Target, a DUF86 domain-containing protein from Archaea: MPVDPALVRARISDVRLSVNELRRLTSRPFSELDVDQRYSMRYNLIALVESLVSLCTHLCMEAYGKTPTSYREAIKCVAERLTLSCVKDLQALVGFRNLLIHRYWTVDDERVYREILDDFKCVEEFLYAVEEAFTR

Starting minibinder: GQEEFKAIASTAMDVVWELVNDEKPDEALEYVLAQLKLLKDAGADPDDVQSLGGFAISEAASNEDAIAQIRQALQ

All structures and effects described here come from computation, and none from experiment.

## Mutant 1: M13I

M13I, in the binder's first helix, is predicted to impair binding. Methionine rests against target R103, whereas the mutant cannot be placed reliably on the target. The shorter, branched isoleucine may be unable to reach that far. The starting design remains the template, the best design so far and the basis for the next edit.

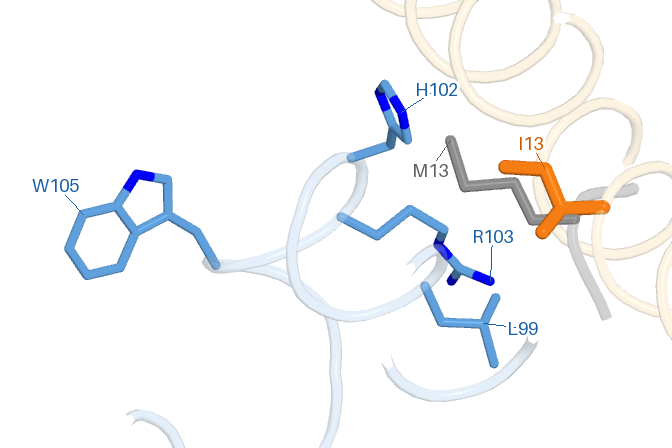
M13I with target L99, H102, R103 and W105, showing the old side chain in gray, the new one in orange and target residues in blue. Only one of the repeated predictions is pictured each time, with dashes for its possible hydrogen bonds; a bond that most other predictions lack is treated as absent in the text.

## Mutant 2: W17Y

With W17Y in helix 1, predicted affinity increases greatly. Both rings lie against target G95, F96 and L99, but tyrosine lacks the tryptophan's hydrogen bond to the backbone of target A92. The contacts alone do not explain the gain, though the smaller ring may fit this nonpolar patch better. This mutant becomes the template.

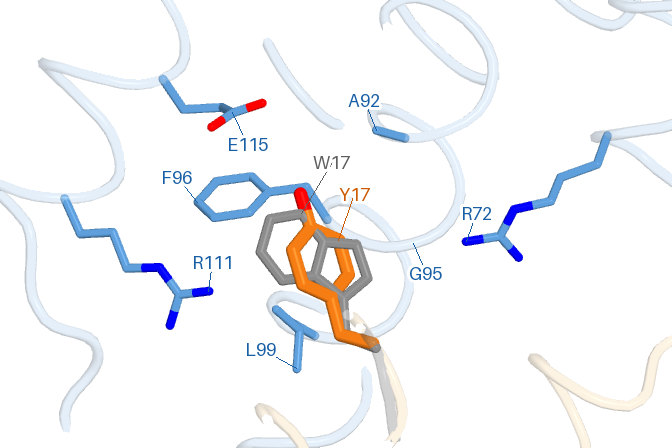
W17Y with target residues including A92, G95, F96 and L99.

## Mutant 3: E59D

E59D, in helix 3, is expected to reduce affinity. Aspartate keeps the salt bridge to target R72 and the hydrogen bond to target N98. Elsewhere, binder Y17 and E23 gain contacts, but binder S58 loses its packing against N98, and binder S62 parts from target T69. The shorter acid may reach its partners only by shifting the binder.

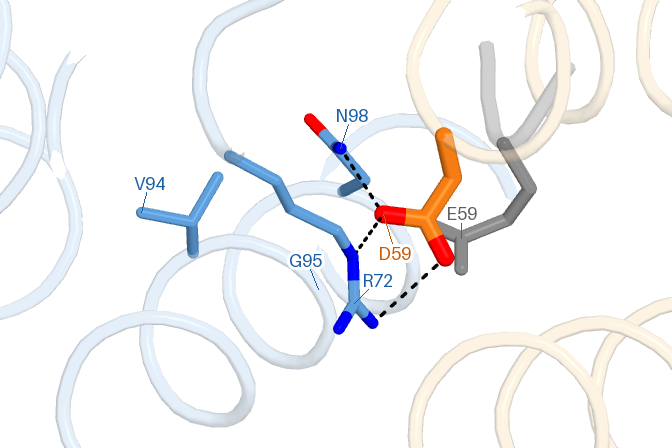
E59D with target R72, V94, G95 and N98.

## Mutant 4: E59W

E59W is predicted to be very damaging, and no reliable binding arrangement emerges. Tryptophan cannot replace the glutamate's salt bridge to target R72, and its bulk probably suits the polar site beside target N98 poorly.

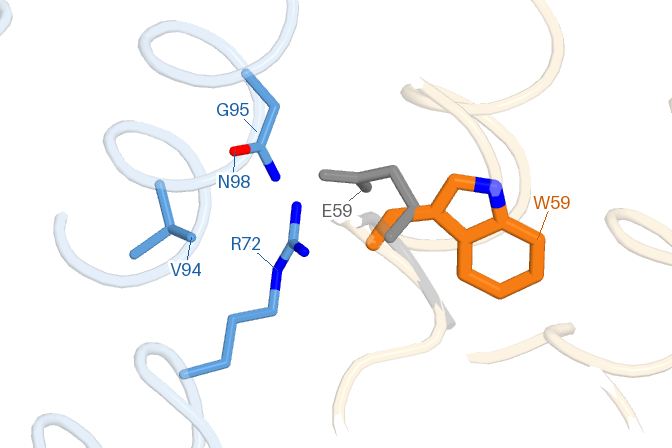
E59W laid onto the template's pose, with target R72, V94, G95 and N98.

## Mutant 5: M13E

Predicted affinity decreases sharply with M13E. In the current template, methionine nestles among target L99, R103 and W105, while the mutant's placement is uncertain. Although glutamate could pair with arginine, this site appears to need a flexible, nonpolar chain.

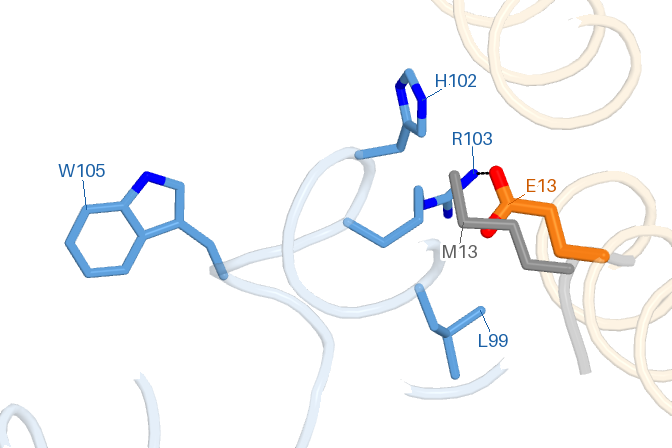
M13E with target L99, H102, R103 and W105.

## Mutant 6: V20W

V20W, in helix 1, is predicted to impair binding severely. Valine sits against target R72, and the tryptophan version yields no dependable complex. The large ring may crowd this arginine, which also bonds to binder N21 and E59.

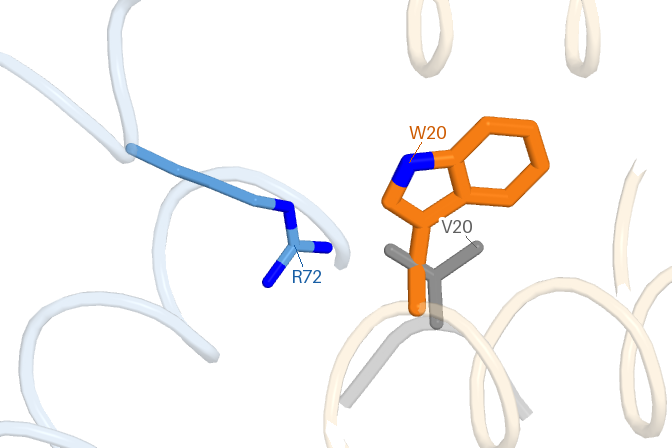
V20W with target R72.

## Mutant 7: A61G

A61G, in the loop after helix 3, is predicted to be very harmful. Alanine only grazes target S70, and glycine lies just as lightly against target T69 and S70, so the contacts do not account for the loss. Glycine may loosen the backbone at this position.

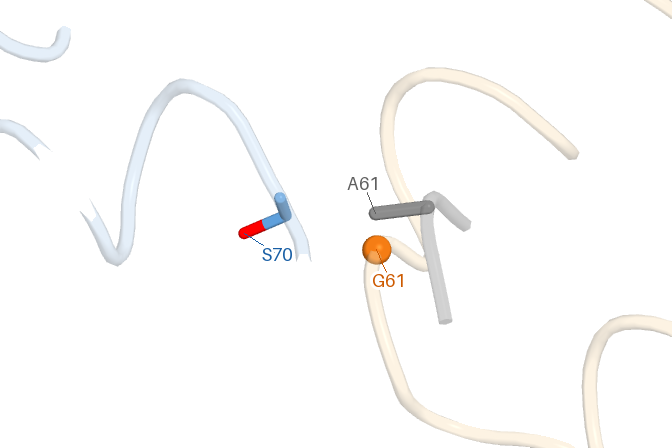
A61G with target S70.

## Mutant 8: N21G

N21G is expected to reduce affinity. This helix 1 asparagine hydrogen-bonds to target R72 and leans on target A92, whereas glycine makes no lasting contact. Losing those interactions is the likely cause, and glycine also tends to destabilize helices.

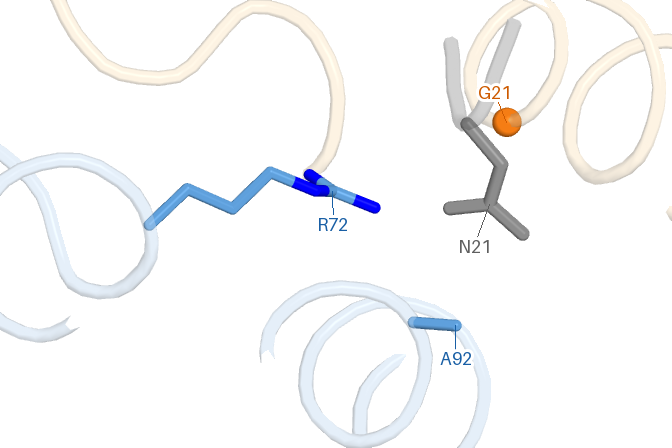
N21G with target R72 and A92.

## Mutant 9: D14E

With D14E in helix 1, predicted affinity decreases. Aspartate forms salt bridges with target R103 and R111, but glutamate keeps only the latter, and the backbone hydrogen bond between binder S10 and R103 disappears. Since the charge is unchanged, the added length seems responsible.

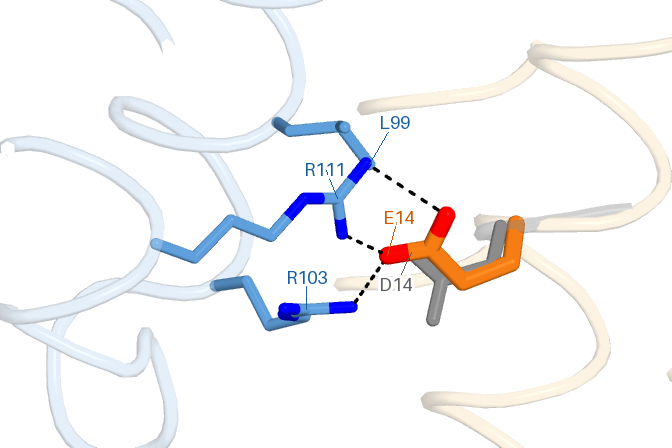
D14E with target L99, R103 and R111.

## Mutant 10: D14A

D14A is predicted to be highly damaging. The salt bridges to target R103 and R111 vanish, along with binder S10's hydrogen bond to R103. A new contact between binder M13 and target Y104 apparently cannot make up for depriving the arginines of their acidic partner.

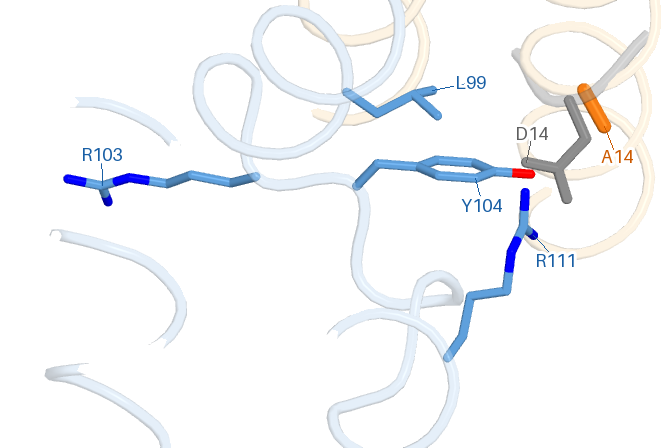
D14A with target L99, R103, Y104 and R111.

## Mutant 11: E59R

E59R is expected to reduce affinity greatly. Glutamate bonds to target R72 and N98, while the mutant has no trustworthy modelled position. Reversing the charge probably turns attraction to R72 into repulsion. The template still carries only W17Y.

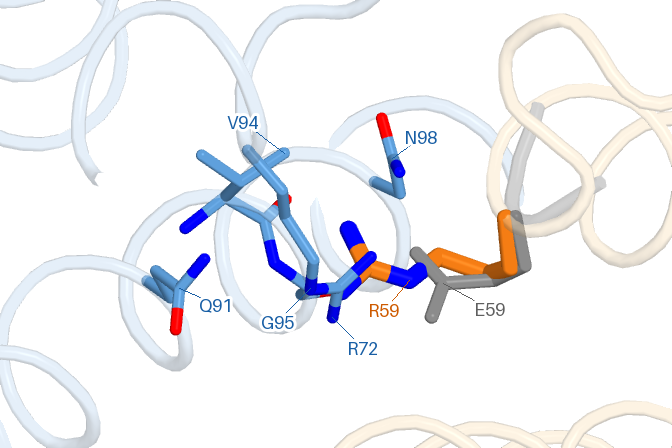
E59R laid onto the template's pose, with target R72, Q91, V94, G95 and N98.

## Mutant 12: D48I

D48I, in helix 3, is predicted to improve binding. Aspartate hardly reaches target W105, but isoleucine packs against it. Binder A9 also gains contact with W105, and binder S10 settles against target R103. A nonpolar side chain probably suits the tryptophan ring better than a charged one. The edit joins W17Y in the template.

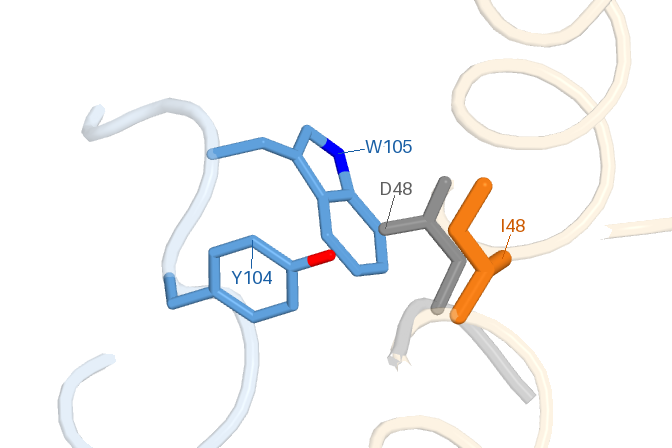
D48I with target Y104 and W105.

## Mutant 13: A61Q

A61Q is predicted to be harmful. Where alanine just brushed target S70, glutamine presses against target S70 and Y71, and binder E59 adds packing against target N98. These extra contacts leave the decline unexplained, although confining a long polar chain here may cost more than it returns.

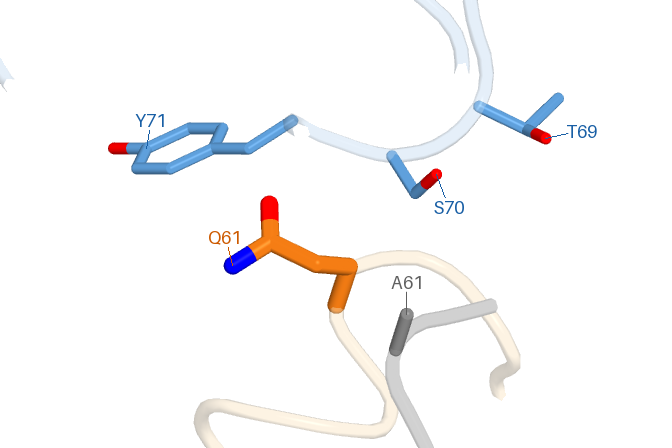
A61Q with target T69, S70 and Y71.

## Mutant 14: D14E

D14E, now on the template containing I48, is predicted to be tolerated, with no clear change. This time glutamate keeps the salt bridges to both target R103 and R111, though binder S10 loses its hydrogen bond and packing with R103. Retaining both bridges may explain the milder result than in mutant 9. The template keeps D14.

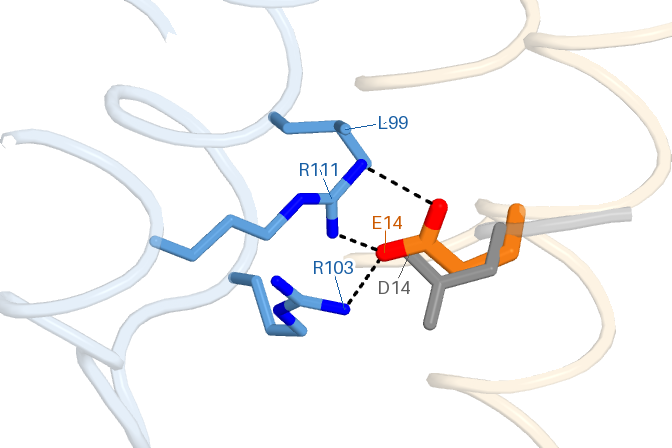
D14E with target L99, R103 and R111.

## Mutant 15: S62G

S62G, in the loop after helix 3, is expected to enhance affinity. Serine lies against target T69, whereas glycine only skims target T69 and S70, and binder D47 loses its packing against target Y104. The contacts offer no reason for the gain, but glycine may allow a more favorable turn here. The edit is carried into the template.

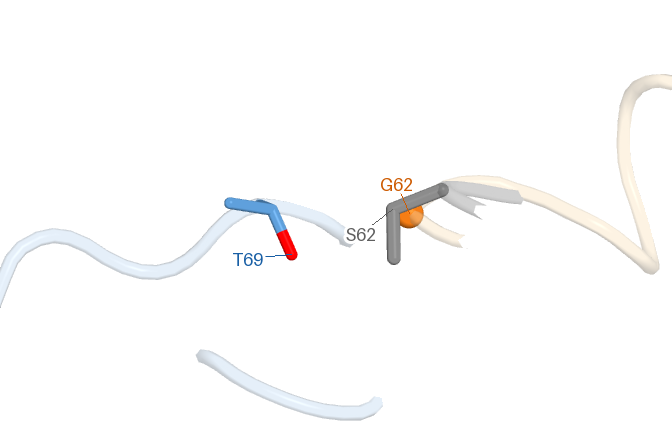
S62G with target T69.

## Mutant 16: D14Q

Predicted affinity decreases with D14Q. A hydrogen bond to target R111 replaces the salt bridges to target R103 and R111. Binder S10 loses its hydrogen bond to R103, while binder D47 regains packing against target Y104. A neutral amide seems only a partial substitute for the acid.

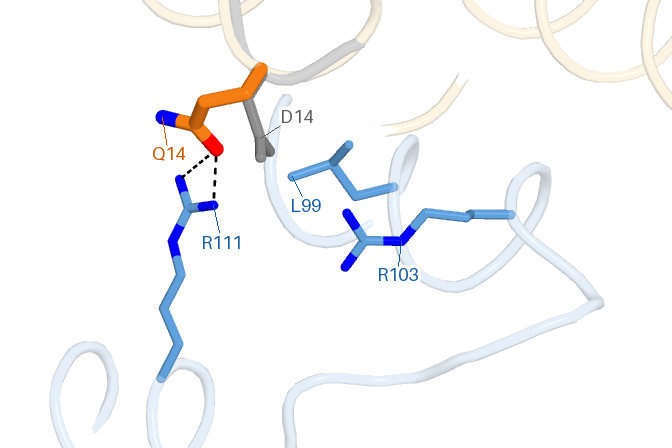
D14Q with target L99, R103 and R111.

## Mutant 17: D47E

D47E, in helix 3, is predicted to be harmless but brings no clear benefit. Either acid makes only glancing contact with target Y104, which suggests that length matters little here. The template is unchanged.

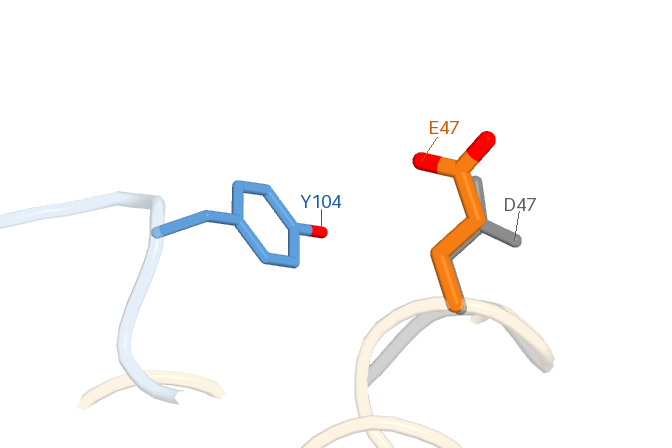
D47E with target Y104.

## Final design

The best design is W17Y+D48I+S62G, with a predicted affinity far above that of the start.

Its sequence: GQEEFKAIASTAMDVVYELVNDEKPDEALEYVLAQLKLLKDAGADPDIVQSLGGFAISEAAGNEDAIAQIRQALQ

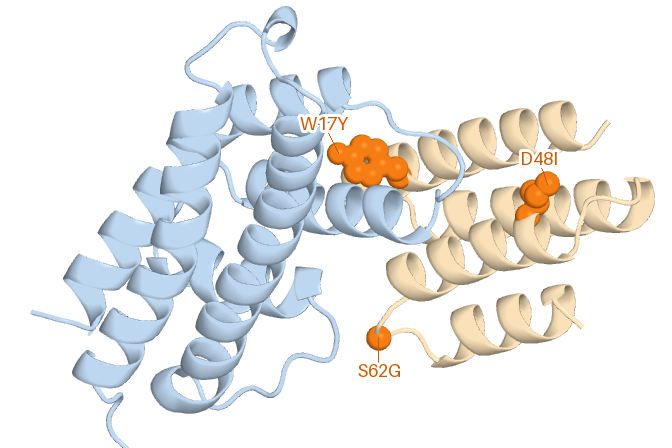
The final complex, with the target in pale blue, the binder in pale orange and side chains that differ from the start as orange spheres.

## What the target wants from a binder

The predictions favor a binder whose first and third helices pair acids with the target's arginines and cover its nonpolar surfaces. On the binder, position 14 needs an acid that reaches target R103 and R111, most dependably aspartate. Position 59 does best with glutamate facing target R72 and N98, with binder N21 also bonding to R72.

For packing, the favored binder residues are Y17 against target G95, F96 and L99, M13 among target L99, R103 and W105, I48 against W105, and the compact V20 beside R72. Binder S51, F55 and S58 also engage the region around target H102, but were not varied. In the binder's loop, the predictions prefer alanine at 61 and glycine at 62.

They disfavor removing or reversing the charge at 59, neutralizing it at 14, tryptophan at 20 or 59, isoleucine or glutamate at 13, and glycine at 21 or 61. Added contact alone is a poor guide, since glutamine at 61 touches more of the target yet lowers predicted affinity.